Fitting a nanobody to plasmid stabilization protein

This site on plasmid stabilization protein mixes hydrophobic side chains with glutamates. A binder has to cover the greasy surface without cutting those carboxylates off from water and leaving them unpaired.

Target: MPQVIVTEDAAQGLERCRQFLAAKAPEAAKRAGQAIERQFLLLETAPDIGRPFPEMPELRELVIAFGDSGYVALYHHEPTADAVYVLAFRHQKEAGN

Starting nanobody: EVQLVESGGGLVQPGGSLRLSCAASGFTFSGYAMSWVRQAPGKGLEWIGRILLLGFTDYNPSLESLVTISRDNSKNTLYLQMNSLRAEDTATYYCARARGLAGSPDYFDYMDVWGQGTTVTVSS

All structures and binding outcomes here are computer predictions, not measurements. Numbering is sequential along each chain, and every replacement is in the binder.

1. Problem: Binder L54, in CDR2, lies against target R18, G33, I36 and E37, while binder A98 makes no lasting contact. How does predicted affinity change with L54Y and A98L? Solution: It rises, making this the running best. Y54 keeps a backbone hydrogen bond to target E37 but leaves I36. Binder T28 gains target A11, Q12 and E15, and binder L53 loses target V6. Neither replacement can be credited alone.

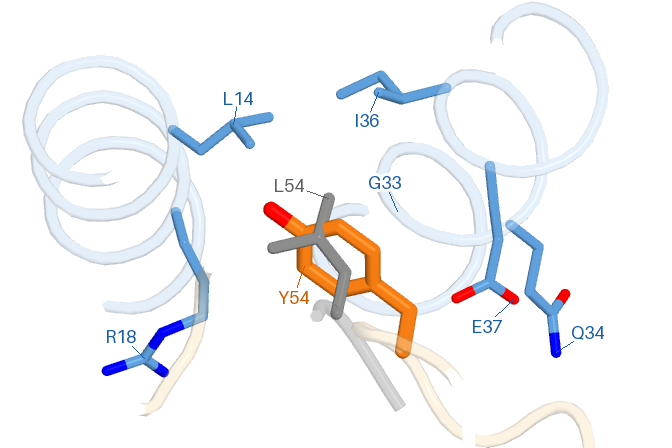
L54Y near target R18, G33 and E37, with the old side chain gray, the new orange and target residues blue. In every panel, a dashed line is a polar contact in that particular model; the description keeps to bonds found in a majority of the models.

2. Problem: Binder Y54 rests on target R18, G33 and E37, and binder R99 grazes target I5 and V6. Would Y54Q with R99V be a gain or a loss? Solution: A large predicted loss. No reliable pose emerges, so contacts cannot explain it.

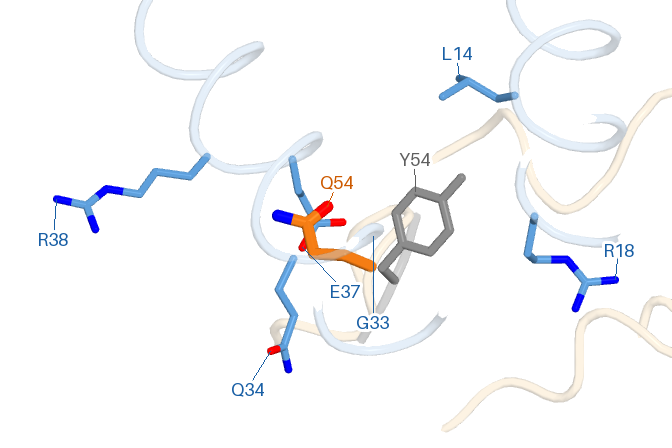
Y54Q overlaid on the earlier pose, near target R18 and E37.

3. Problem: Binder G100, in CDR3, brushes target Q3, V4 and I5, and binder Y54 sits as before. Gain, loss or no change from Y54L with G100S? Solution: A large predicted loss, with no dependable placement to interpret.

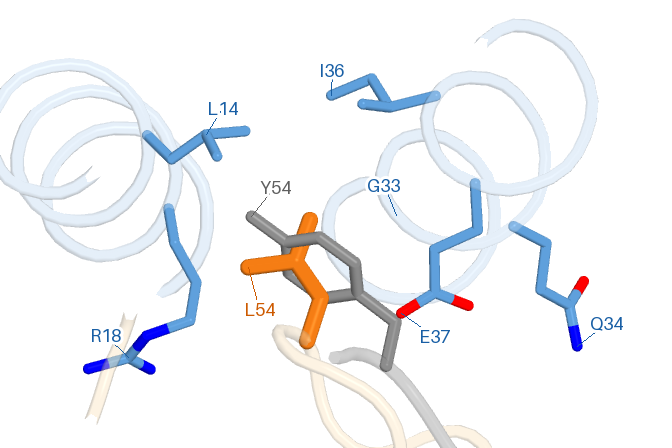
Y54L beside target R18, G33 and E37.

4. Problem: Binder S30, in CDR1, hydrogen-bonds to target E15, and binder Y54 still covers target R18, G33 and E37. What do S30G and Y54L do to predicted affinity? Solution: It falls. L54 keeps the tyrosine's partners, but G30 only skims E15. Binder T28 loses target Q12, and binder L101 its backbone bond to target Q3. The missing hydrogen bonds may account for the drop.

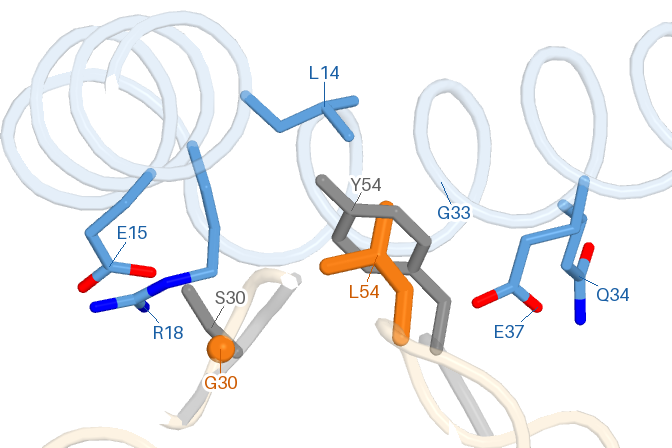
S30G and Y54L near target E15, R18 and E37.

5. Problem: Binder D109 has no stable partner, and binder Y54 and G100 sit as before. Would Y54L, G100S and D109S help or hurt binding? Solution: They are predicted to hurt greatly. The pose is uncertain, and removing the aspartate does not rescue the pair from trial 3.

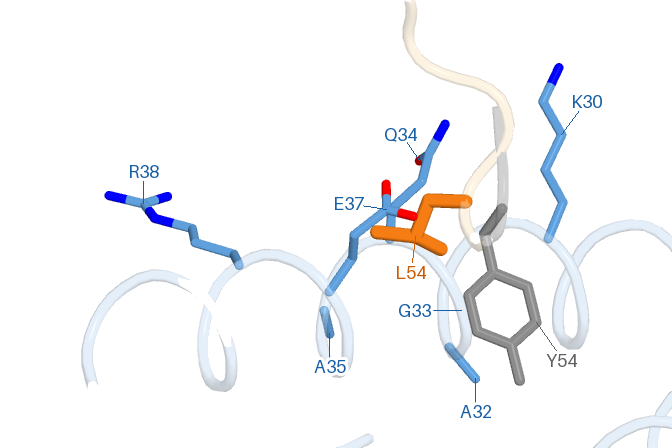
Y54L overlaid on the earlier pose, near target G33, Q34 and E37.

6. Problem: Binder S30 still bonds to target E15, Y54 lies on target R18, G33 and E37, and G100 skims the target strand. Gain, loss or no change from S30G, Y54L and G100S? Solution: A predicted gain, and all three enter the running best. The pose shifts: S100 hydrogen-bonds to target E44, L54 nestles against target L14, G33, I36 and E37, and G30 grazes target A11. Binder L53 reaches target F40, the binder G55 backbone bonds to E37, and binder T28 trades its packing on target A11, Q12 and E15 for E8. With Y54L, either other replacement alone lost ground, so releasing E15 may permit the shift that brings the new hydroxyl to E44.

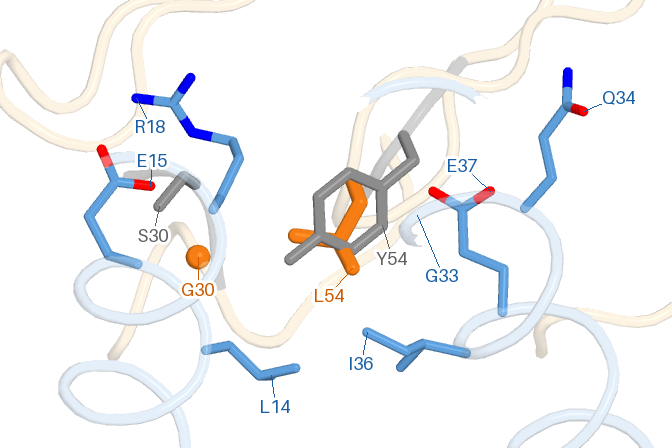
S30G and Y54L near target L14, E15, I36 and E37.

7. Problem: Binder T28 touches and hydrogen-bonds to target E8, and binder R99 brushes target Q3. How does predicted affinity respond to T28Y with R99V? Solution: It falls steeply, leaving no trustworthy pose. Tyrosine may be too bulky here, though R99V could equally be responsible.

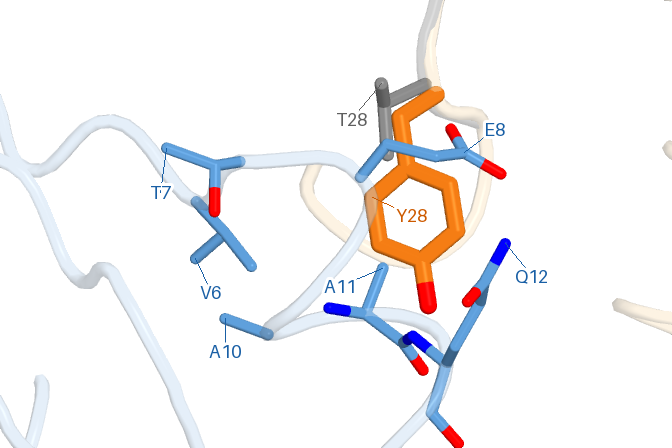
T28Y overlaid on the earlier pose, near target T7, E8 and A11.

8. Problem: Binder L53 leans on target F40, and binder L54 on target L14, G33, I36 and E37. Would L53I with L54F be a gain or a loss? Solution: A large predicted loss. I53 leaves F40 for L14 and E37, while F54 meets target R18, G33 and I36. Binder G55 loses its bond to E37, and binder L101 its packing against target E44. Both replacements are hydrophobic, which suggests that shape matters.

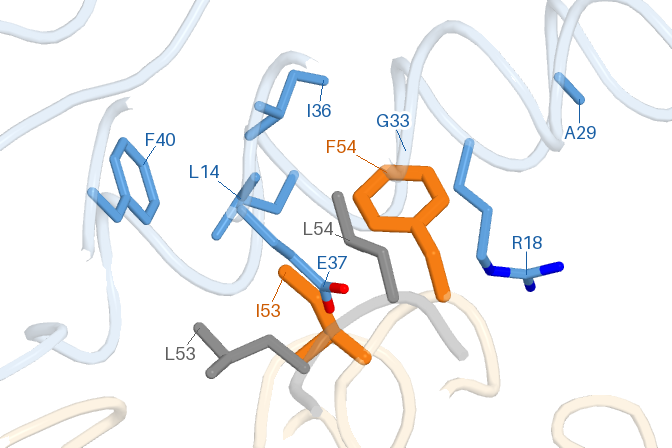
L53I and L54F among target L14, R18, E37 and F40.

9. Problem: Binder L101 sits against target F40, L41 and E44, and binder R99 just reaches target Q3. Gain, loss or no change from R99K with L101F? Solution: A large computed loss. K99 still grazes Q3, while F101 rests on target V4 and F40, ceding L41 to binder A102. At target E37, binder L54 loses its packing and G55 its bond. The larger ring may be levering CDR2 out of place.

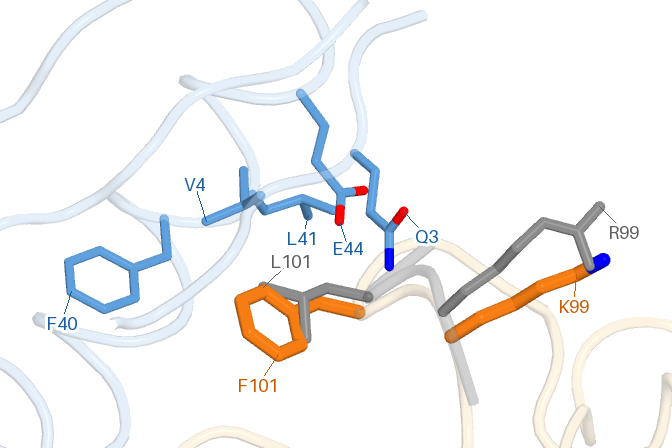
R99K and L101F near target Q3, V4 and F40.

10. Problem: Binder L53 covers target F40, and binder L54 the patch around target I36. What happens to predicted affinity with L53Q and L54I? Solution: It drops sharply, and the nanobody docks differently. Q53 hydrogen-bonds to target T7 and the L87 backbone, while I54 meets target H76, Y85 and L87. A polar amide plausibly suits F40 less well than leucine does.

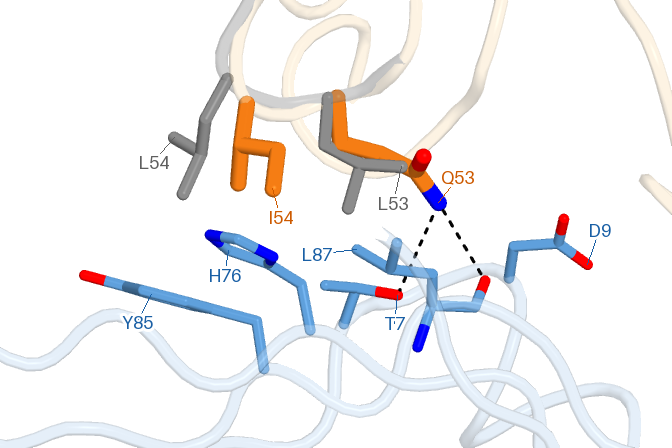
L53Q and L54I near target T7, Y85 and L87, with the old binder overlaid on the new pose.

11. Problem: Binder T28 hydrogen-bonds to target E8, and binder A102 lightly touches target L41 and E44. Would T28V with A102S be a gain or a loss? Solution: A predicted gain, and both join the running best. V28 gives up the hydrogen bond and fits against target T7 and E8. S102 settles on L41 and E44, bonding to E44 through backbone and hydroxyl. A small donor suits a carboxylate and may explain the gain, though neither replacement is tested alone.

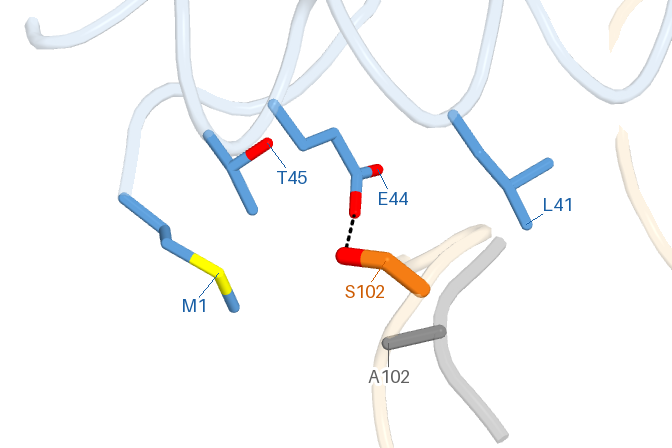
A102S beside target L41 and E44.

12. Problem: Binder F56 touches target Q34 and makes a backbone bond to E37, while binder S102 bonds to target E44. Gain, loss or no change from F56I with S102L? Solution: A large predicted loss. I56 keeps only Q34, and L102 lies on target M1 and L41. Binder L53 gains a backbone bond to E37 as G55 loses one, and binder L101 leaves target V4. Depriving the glutamates of partners is a likely cost.

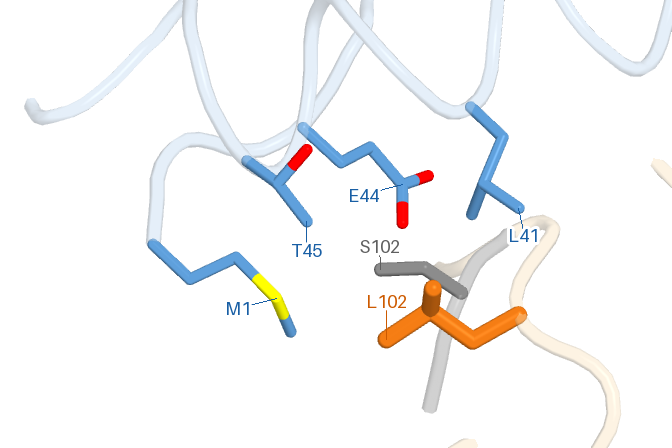
S102L near target M1, L41 and E44.

13. Problem: Binder V28 contacts target T7 and E8, and binder S102 holds target L41 and E44. How does predicted affinity change with V28T and S102R? Solution: It falls. T28 regains its bond to E8, and R102 forms a salt bridge with E44 while touching target M1 and L41. Binder L101 loses target V4. A flexible charge pair apparently does not make up for serine's close hydrogen bonding.

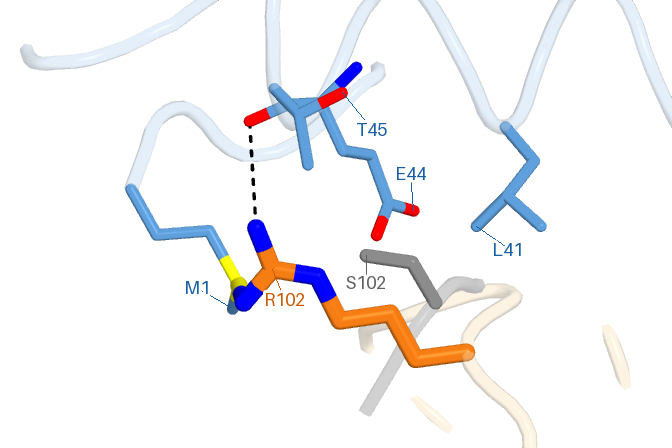
S102R near target M1, L41 and E44.

14. Problem: Binder S100 bonds to target E44, and binder L101 spans target V4, F40, L41 and E44. Would S100T with L101A help or hurt binding? Solution: The predicted loss is large. T100 keeps the bond, but A101 only skims target E37 and F40. The pose shifts, and binder R50 forms a salt bridge with E37 as binder L54 and G55 lose their bonds to it. Alanine is probably too short to cover the hydrophobic patch.

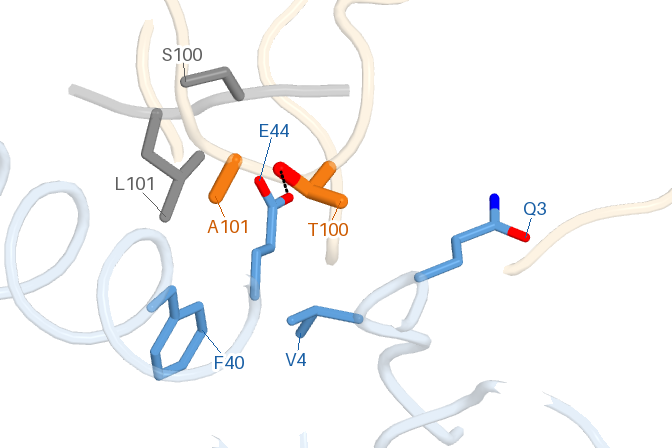
S100T and L101A near target V4, F40 and E44, with the old binder overlaid on the new pose.

15. Problem: The backbones of binder L54 and G55 bond to target E37, and binder S102 bonds to target E44. Gain, loss or no change from L54N, G55H and S102R? Solution: A large modelled loss. The nanobody adopts another pose, in which none of the new residues holds a contact. Losing leucine's nonpolar surface or glycine's flexibility may unseat CDR2.

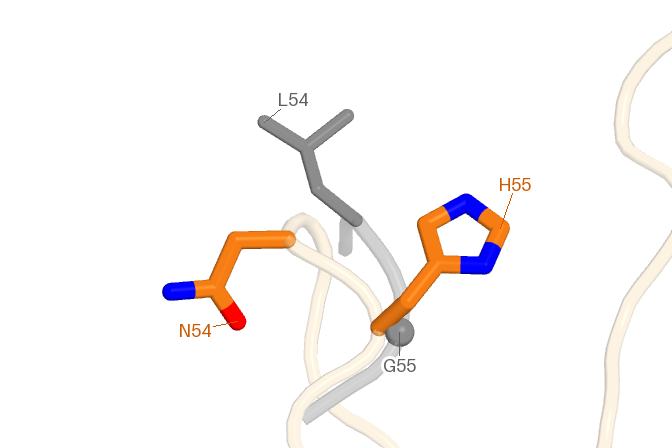
L54N and G55H, with the old binder overlaid on the new pose and no target residue near enough to draw.

16. Problem: Binder G31 grazes target V6, binder R99 brushes target Q3 and E44, and binder S102 bonds to E44. What do G31I, R99N and S102H do to predicted affinity? Solution: It falls heavily. Without a credible pose, the cause stays open.

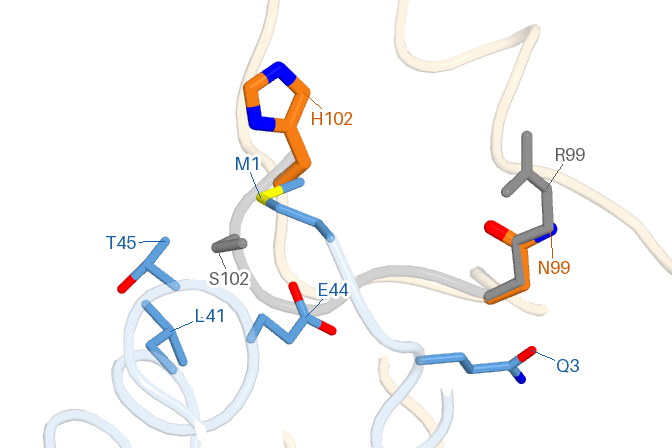
R99N and S102H overlaid on the earlier pose, near target Q3, L41 and E44.

17. Problem: Binder S100 and S102 both hydrogen-bond to target E44. Would S100I with S102W be a gain or a loss? Solution: A large predicted loss, with no settled pose. Swapping the hydroxyls for bulky hydrophobic groups probably crowds E44 and leaves it unpaired.

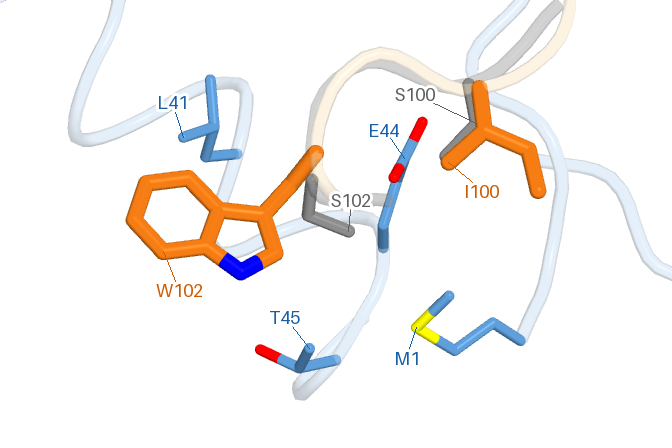
S100I and S102W overlaid on the earlier pose, near target L41 and E44.

The overall best comes from trial 11 and carries T28V, S30G, A98L, G100S and A102S. Its interface is confidently modelled, and it is predicted to bind far better than the start.

Final design: EVQLVESGGGLVQPGGSLRLSCAASGFVFGGYAMSWVRQAPGKGLEWIGRILLLGFTDYNPSLESLVTISRDNSKNTLYLQMNSLRAEDTATYYCARLRSLSGSPDYFDYMDVWGQGTTVTVSS

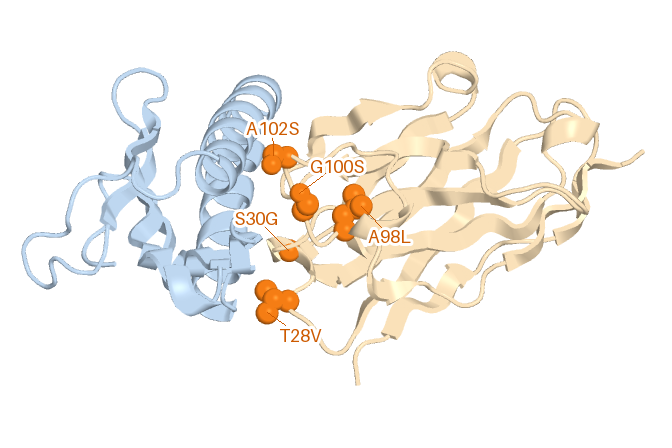
The final complex, with the target pale blue, the binder pale orange and side chains that differ from the start as orange spheres.

What does this target want from a binder? The predictions favor leucines on its hydrophobic surface: binder L53 on target F40, binder L54 on target G33 and I36, and binder L101 across target V4, F40 and L41. They also favor compact hydrogen-bond donors at its glutamates, with the binder backbone at 54 to 56 meeting target E37 and serines at 100 and 102 meeting target E44. In CDR1, valine fits at 28, and glycine at 30 helps in the company of S100. Designs fare worse with bulky residues at 102, a larger or smaller one at 101, or polar ones at 53 and 54, although each of these is seen only alongside other replacements.